# Designing a minibinder against a Streptomyces RICIN domain-containing protein

The target was a RICIN domain-containing protein from an unclassified Streptomyces.

Target sequence: MNRLIMSLVAIAMSGGGLSVADVAHADSSAAADSVVTISRQNNRNQVLTESSTSRAAVITTNTGDPSQRWTLRQSQYGSVEIMGGATGKCLKLETDRERESRGFPGKVLREKCGDKGESWQRWYLGNNGDGTVTIRSALYITSQQCLDGSGGAAVTKKCDGSRGQKWQVTTNSSQ

Starting binder sequence: NKRKEILKEMIKESDAFLDVLNEMVLFLQYEKSKSSGENREIIEAIIKALIKLARATNEFIKELRKQL

Predicted starting complex, target first:
Amino acid sequence: MNRLIMSLVAIAMSGGGLSVADVAHADSSAAADSVVTISRQNNRNQVLTESSTSRAAVITTNTGDPSQRWTLRQSQYGSVEIMGGATGKCLKLETDRERESRGFPGKVLREKCGDKGESWQRWYLGNNGDGTVTIRSALYITSQQCLDGSGGAAVTKKCDGSRGQKWQVTTNSSQ
Amino acid sequence: NKRKEILKEMIKESDAFLDVLNEMVLFLQYEKSKSSGENREIIEAIIKALIKLARATNEFIKELRKQL
């Protein structure tokens, strides 16, 4: 099956200082993949974590474990993959599109990164202007879906700017 | 059941079409961010058209699923 072979040449953008915006605007060839901690907007000790018992991502207390370190890998069109440090698997939106279009929570799972070109493994990090980040699924058919941690497990819901959809993304290996 | 298999195949192909449309929109949004003037406006018009098509395709899939 022939797919769009639109070889997208890496786009280099000279960004400002180090920030979440730099991750969101990812320079194609000059920037190394960022290793980050992804915490709830109001609690740096509650962080996105690879579940040890399922394919899910959950919110747990920060211990510095590799399961709580995520590599933001540059992907197509300014998106990123979010790869778990313990397993090397990527966050994936796995849901019924009908449920997503009606605003029901979508499952967020982890799966082998990258080899299908699927928008369900790609995300856009948007700076909210207050030091927090929205993490939006690259899926763009009927509604925008944002990573939501308010229930203790990572899911997606319609992007609504709620506290559960705001994250702090902290760079480097010490964090 | 032959009717059920036909409907499932149409849903599968329509979902694949939505994936293509989604990829086109992502590409064009990225190109728009680098564009100005008339080229930017043309890209915006194409994006709007693709989004309309994606919405119609999603409604088509919903109808197909009702027939299962």
């Amino acid at each position: 099956m022939n797919r769009l072979i639109m070889s997208l040449v890496a786009i280099a953008m000279s960004g400002g200082g180090l920030s979440v915006a730099d991750v969101a605007h990812a320079d194609s060839s000059a920037a190394a993949d960022s290793v980050v901690t992804i915490s709830r907007q109001n609690n740096r000790n509650q962080v996105l974590t690879e579940s040890s018992t399922s394919r899910a991502a959950v919110i747990t207390t920060n211990t510095g474990d590799p399961s709580q370190r995520w590599t933001l890998r540059q992907s197509q069109y300014g998106s990123v993959e979010i790869m778990g440090g313990a397993t090397g698997k990527c966050l994936k939106l796995e849901t019924d599109r009908e449920r997503e279009s009606r605003g029901f929570p979508g499952k967020v799972l982890r799966e082998k990164c990258g080899d299908k070109g699927e928008s369900w493994q790609r995300w856009y990090l948007g700076n909210n202007g207050d030091g927090t980040v929205t993490i939006r699924s690259a899926l763009y058919i009927t509604s925008q879906q944002c990573l939501d941690g308010s229930g203790g497990a990572a899911v997606t819901k319609k992007c609504d700017g709620s506290r559960g959809q705001k994250w702090q993304v902290t760079t480097n290996s010490s964090q | 059941n032959k009717r059920k298999e036909i409907l499932k195949e149409m849903i599968k192909e329509s979902d694949a079409f939505l994936d293509v449309l989604n990829e086109m929109v992502l590409f064009l949004q990225y190109e728009k961010s680098k564009s100005s003037g008339e080229n930017r406006e043309i890209i915006e018009a194409i994006i709007k058209a693709l989004i309309k098509l994606a919405r119609a395709t999603n409604e088509f899939i919903k109808e197909l699923r009702k027939q299962l």

All structures were computed, and every verdict on binding is a prediction drawn from a modeled interface rather than a measurement.

Trial 1. The starting binder, serving as the baseline, received D19P+E31D+R65Y. D19 had formed a salt bridge with target R97 and lain against target W120, E31 had no steady contact, and R65 had only grazed target E98. The combination was predicted to be deleterious, and the variant could not be placed reliably. Proline may have distorted the first helix, but its effect was not isolated.

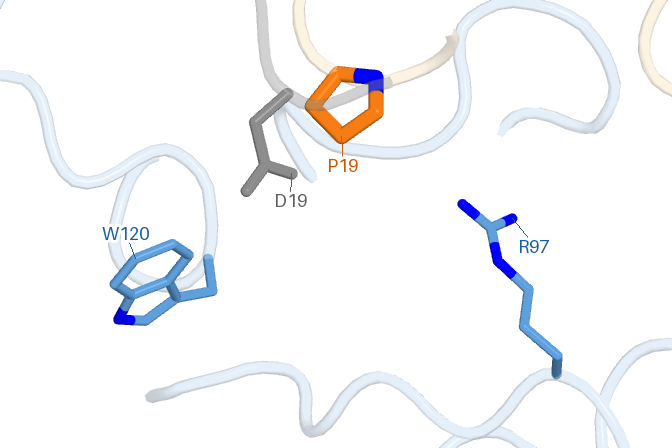
D19P is shown near target R97 and W120, with the old side chain gray, the new one orange and target residues blue. In every panel, a dashed line is a polar contact in that particular model; only those that persist from model to model count as bonds in the text.

Trial 2. N22A replaced an asparagine that hydrogen-bonded to the target backbone at A138 and Y140 and rested on target I141. Predicted affinity fell sharply, and no dependable pose emerged. Alanine cannot make those side-chain hydrogen bonds, on which this baseline probably relied.

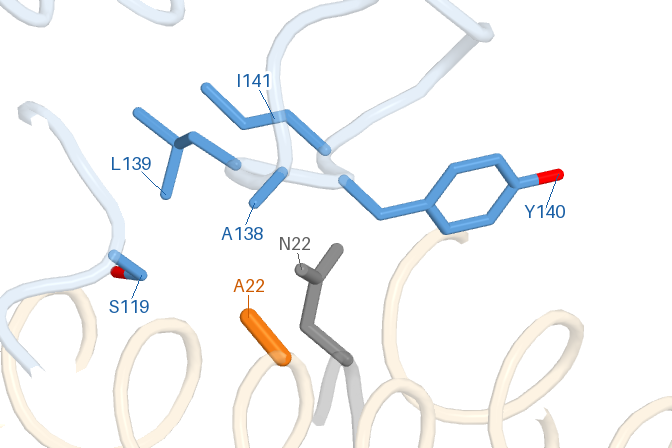
N22A is shown with target A138, Y140 and I141.

Trial 3. E23L exchanged the glutamate that formed a salt bridge with target R122. The calculation strongly disfavored it and left the binder's position uncertain. Leucine offers no charge to pair with the arginine, a likely part of the cost.

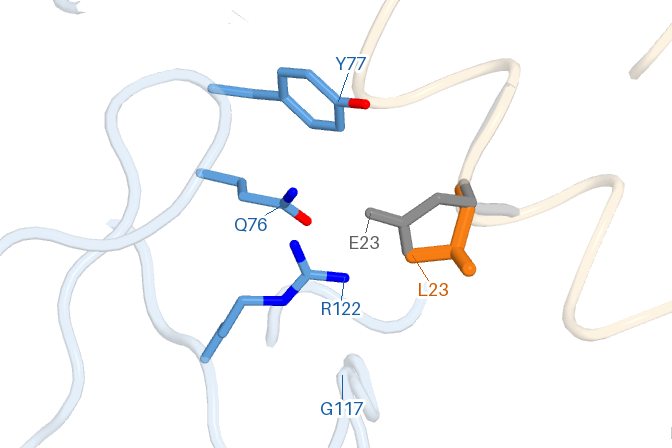
E23L, laid onto the baseline pose, is shown with target Y77 and R122.

Trial 4. D19E+N22V+E23M altered the binder residues that engaged target R97, the A138 and Y140 backbone, and R122, respectively. The set was predicted to be highly deleterious and gave no trustworthy pose. E19 kept its charge, but valine and methionine removed polar groups whose loss had already been costly, a plausible explanation.

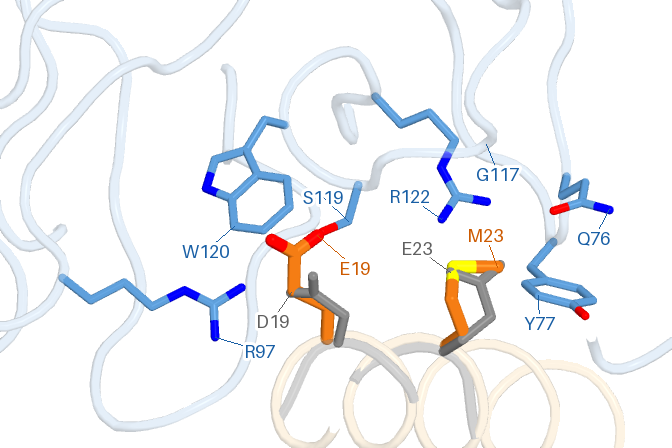
E23M and D19E, laid onto the baseline pose, are shown with target R97, W120 and R122.

Trial 5. D15F replaced an aspartate that only brushed target R97. It was predicted to be neutral, and the baseline stood. F15 lay against R97, but the binder shifted and its L18 lost contact with that arginine, so gain and loss may have canceled.

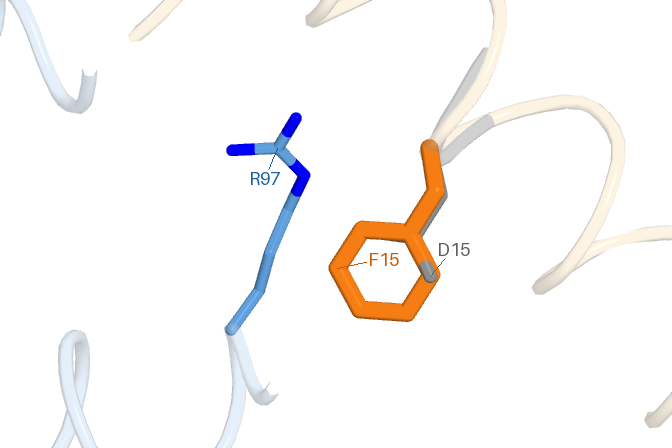
D15F is shown with target R97, with the old binder laid onto the new pose.

Trial 6. L26N changed a leucine that rested against target Y124. Predicted affinity rose greatly, and the variant became the baseline. N26 packed against target Y77 and Y124 and hydrogen-bonded to Y124 and the A138 backbone, while the pose shifted and binder L18 left target R97. The amide probably satisfied polar groups that leucine could only cover.

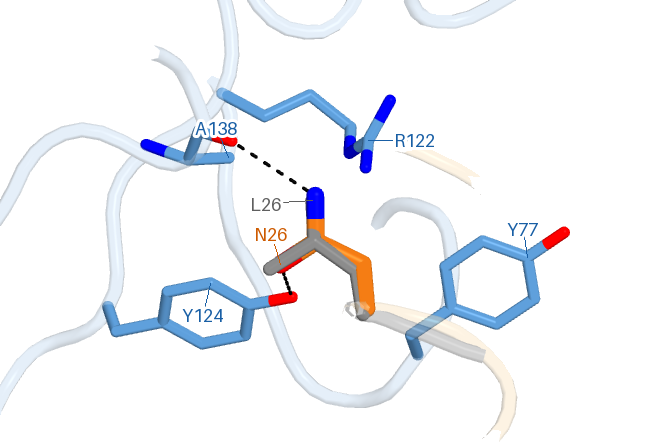
L26N is shown with target Y77, Y124 and A138, with the old binder laid onto the new pose.

Trial 7. Y30L substituted the tyrosine lying over target Y77 and G78. The change was heavily disfavored by the calculation, which found no convincing pose. A flat aromatic ring presumably covered this loop better than a shorter, branched side chain.

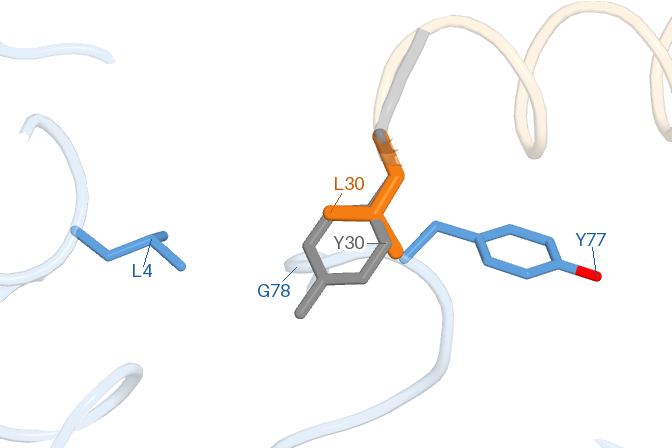
Y30L, laid onto the baseline pose, is shown with target Y77 and G78.

Trial 8. Next came D15E+D19E+Y30K. In the current baseline, D15 touched target R97 and paired with target R102, though it sat near the like charge of target D96. D19 paired with R97, and Y30 covered target Y77 and G78. Predicted affinity dropped steeply, with no reliable placement. Losing the ring at position 30 could have sufficed, although the longer acidic side chains may have contributed.

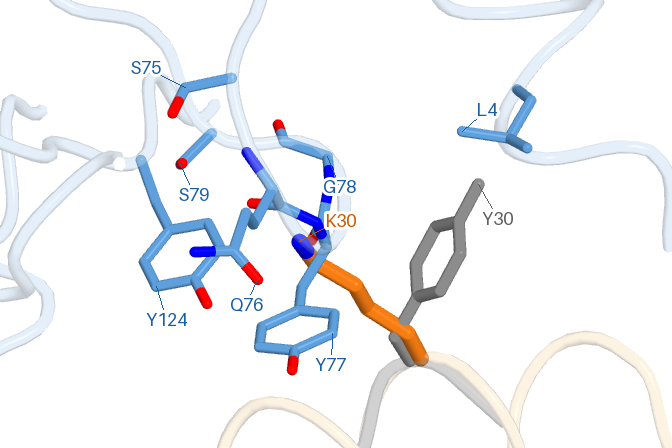
Y30K, laid onto the baseline pose, is shown with target Y77, G78 and Y124.

Trial 9. E23D shortened the binder's salt-bridge partner for target R122 by one methylene. This was predicted to be strongly deleterious. The bridge survived, but the binder moved: among other rearrangements, its D19 gained contact with target W120, while N26 lost its packing against target Y124 and Y30 left target G78. Reach apparently mattered as well as charge, with the shorter side chain perhaps pulling the helix out of position.

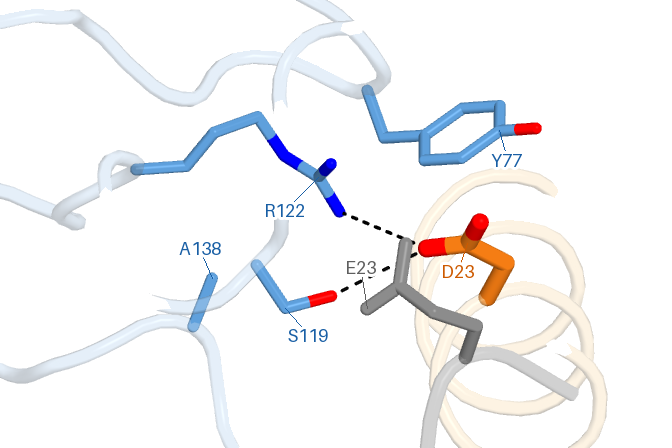
E23D is shown with target Y77, S119 and R122.

Trial 10. E23A cut the same partner of target R122 down to a methyl group. Predicted affinity fell far below the baseline, and the pose was unresolved. Alanine supplied neither charge nor reach, consistent with a need for both.

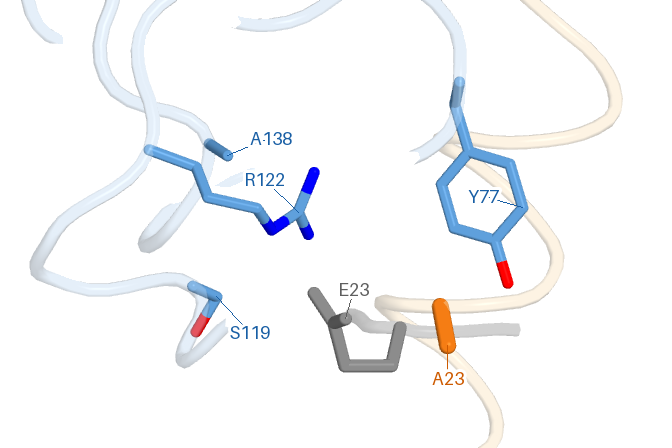
E23A is shown with target Y77, S119 and R122.

Trial 11. K12E+E13K+A16D changed first-helix residues that had no steady contact with the target. The calculation favored the set, which became the baseline. D16 formed a salt bridge with target R97, E12 just reached that arginine, and K13 made no lasting contact. More negative charge around R97 was the likely benefit, though no substitution was tested alone.

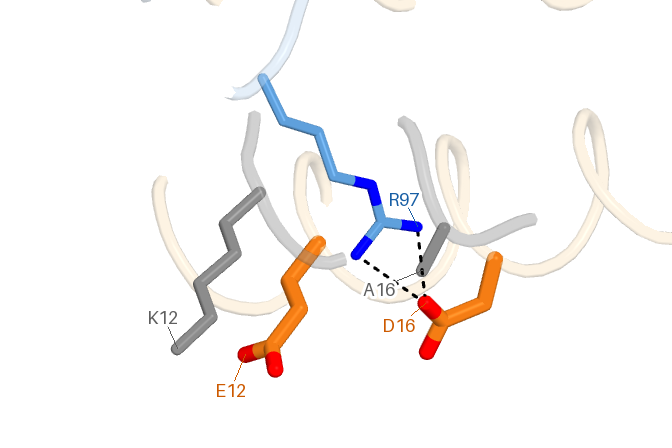
A16D and K12E are shown with target R97.

Trial 12. In N22Y+V25M+N26M, the outgoing N22 had hydrogen-bonded to the target backbone at A138, Y140 and I141, and V25 had rested on I141. N26 had touched target Y77 and hydrogen-bonded to target Y124 and A138. The predicted effect was severely deleterious, and no credible pose was obtained. Larger side chains may have crowded the target loop while giving up the amides' hydrogen bonds.

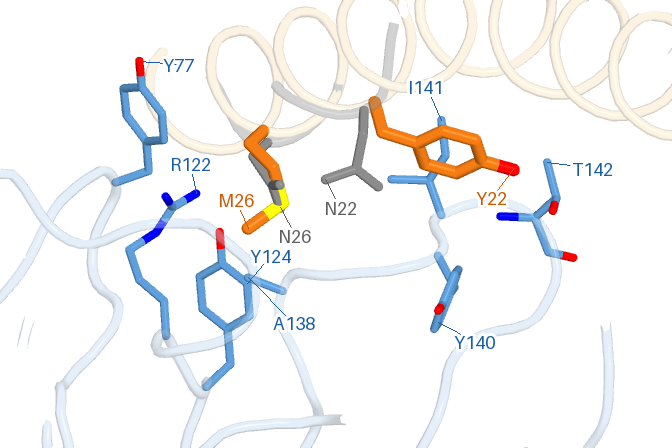
N26M and N22Y, laid onto the baseline pose, are shown with target Y124, A138 and I141.

Trial 13. D19Q+N22I+F27Y replaced the binder residues that paired with target R97, bonded to the backbone around target Y140, and lay on target Y77, respectively. The calculation strongly disfavored the variant. Q19 hydrogen-bonded to target S119 and touched W120, I22 packed against target L139 and I141, and Y27 stayed on Y77. The pose shifted, and binder Y30 lost target G78. The new contacts apparently did not repay those surrendered, but the blame could not be divided.

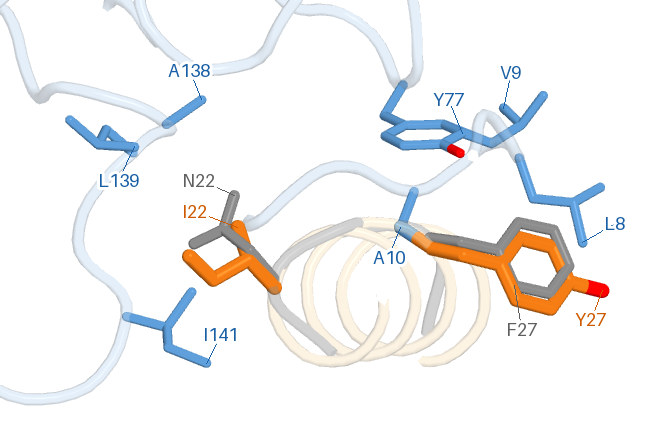
N22I and F27Y are shown with target Y77, L139 and I141, with the old binder laid onto the new pose.

Trial 14. D15Y+D19I+N22A again changed polar residues. D15 had a backbone hydrogen bond with target R97 and a salt bridge with target R102, D19 paired with R97, and N22 bonded to the target backbone at A138, Y140 and I141. The combination was predicted to be beneficial and became the baseline. Y15 lay against target D96 and R97, I19 against target W120 and L139, and A22 against I141. As the pose shifted, binder E12 gained a salt bridge with R97 and E23 touched target S119, while N26 lost target Y77 and its hydrogen bond to Y124, and N58 lost its bond to R102. N22A had been costly alone in trial 2, so context evidently mattered. Nonpolar packing may have replaced the lost bonds while E12 and D16 paired with R97.

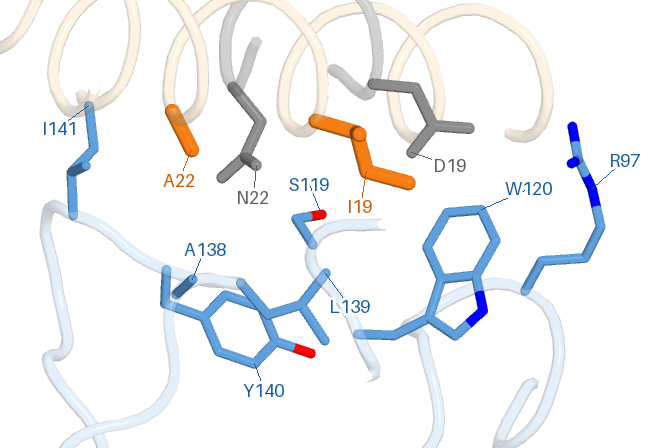
N22A and D19I are shown with target W120, L139 and I141.

Trial 15. E23G removed the side chain that touched target S119 and paired with target R122. Predicted affinity fell. G23 only skimmed target Y77, and in a shifted pose binder N26 hydrogen-bonded to R122 and regained Y77, while Y15 bonded to target E100. Binder A22 and N58 lost target I141 and T142, respectively. The new bonds may have softened the loss, although glycine also tends to destabilize helices.

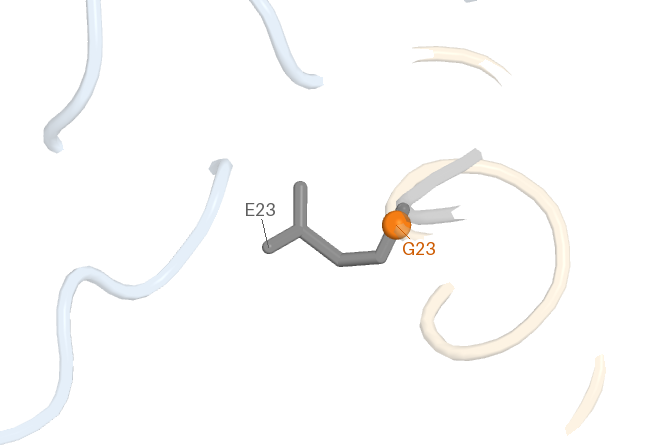
E23G is shown with the old binder laid onto the new pose and no target residue near enough to draw.

Trial 16. D16Q+N26Y+F27M replaced D16, which paired with target R97; N26, which touched target Y124 and bonded to the A138 backbone; and F27, which lay on target Y77. The calculation ranked it far below the baseline. Y26 packed against target Y77, Y124, A138 and I141 and hydrogen-bonded to R136 and the Y140 backbone, and M27 kept Y77. However, Q16 made no steady contact, and the shifted binder lost the packing of E12 on R97 and of Y15 on target D96. Losses at that end of the helix may have outweighed the gains around Y26.

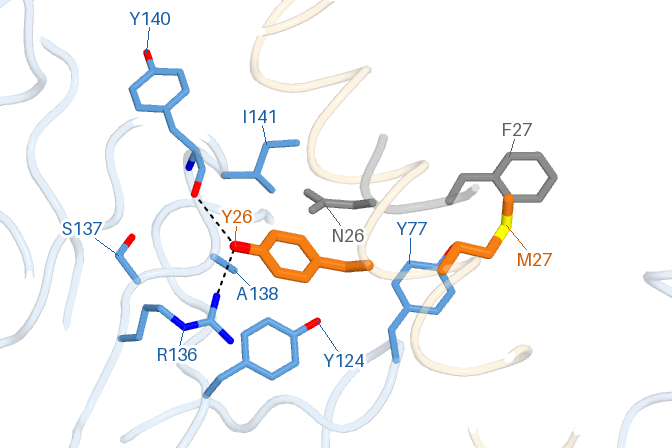
N26Y and F27M are shown with target Y77, Y124, R136 and I141.

The best design overall came from trial 14 and carried K12E+E13K+D15Y+A16D+D19I+N22A+L26N. Its interface was confidently modeled, and its predicted affinity was far above that of the starting binder.

Final binder sequence: NKRKEILKEMIEKSYDFLIVLAEMVNFLQYEKSKSSGENREIIEAIIKALIKLARATNEFIKELRKQL

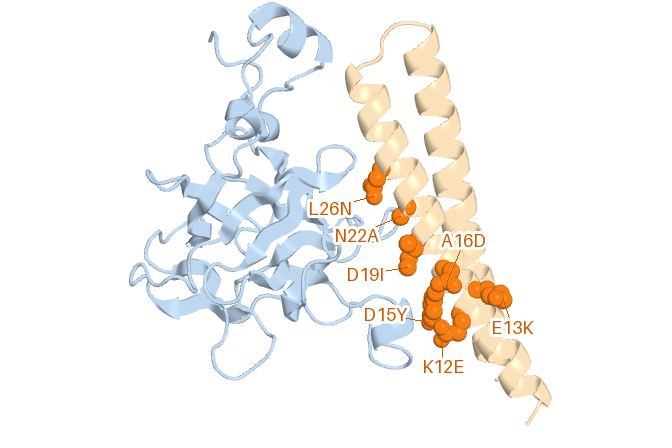
The whole final complex is shown with the target pale blue, the binder pale orange and side chains differing from the start as orange spheres.

The predictions favored an interface carried mainly by the binder's first helix. The clearest preferences were glutamate at 23 to reach target R122, asparagine at 26 beside target Y124 and the A138 backbone, and tyrosine at 30 over target Y77 and G78, with F27 alongside. Acidic residues at 12 and 16 suited target R97. Y15 against target D96 and R97, I19 against target W120 and L139, and a small A22 against target I141 were favored as a group. Binder V25 and the second helix's A54, R55 and N58 completed the contact with target I141 and T142, though their individual worth was untested.

The calculations argued against shortening or neutralizing E23, losing the ring at 30, or removing N22's hydrogen bonds without compensating changes. Proline at 19 and larger residues at 22 or 26 appeared only in disfavored combinations, so the case against them was less certain.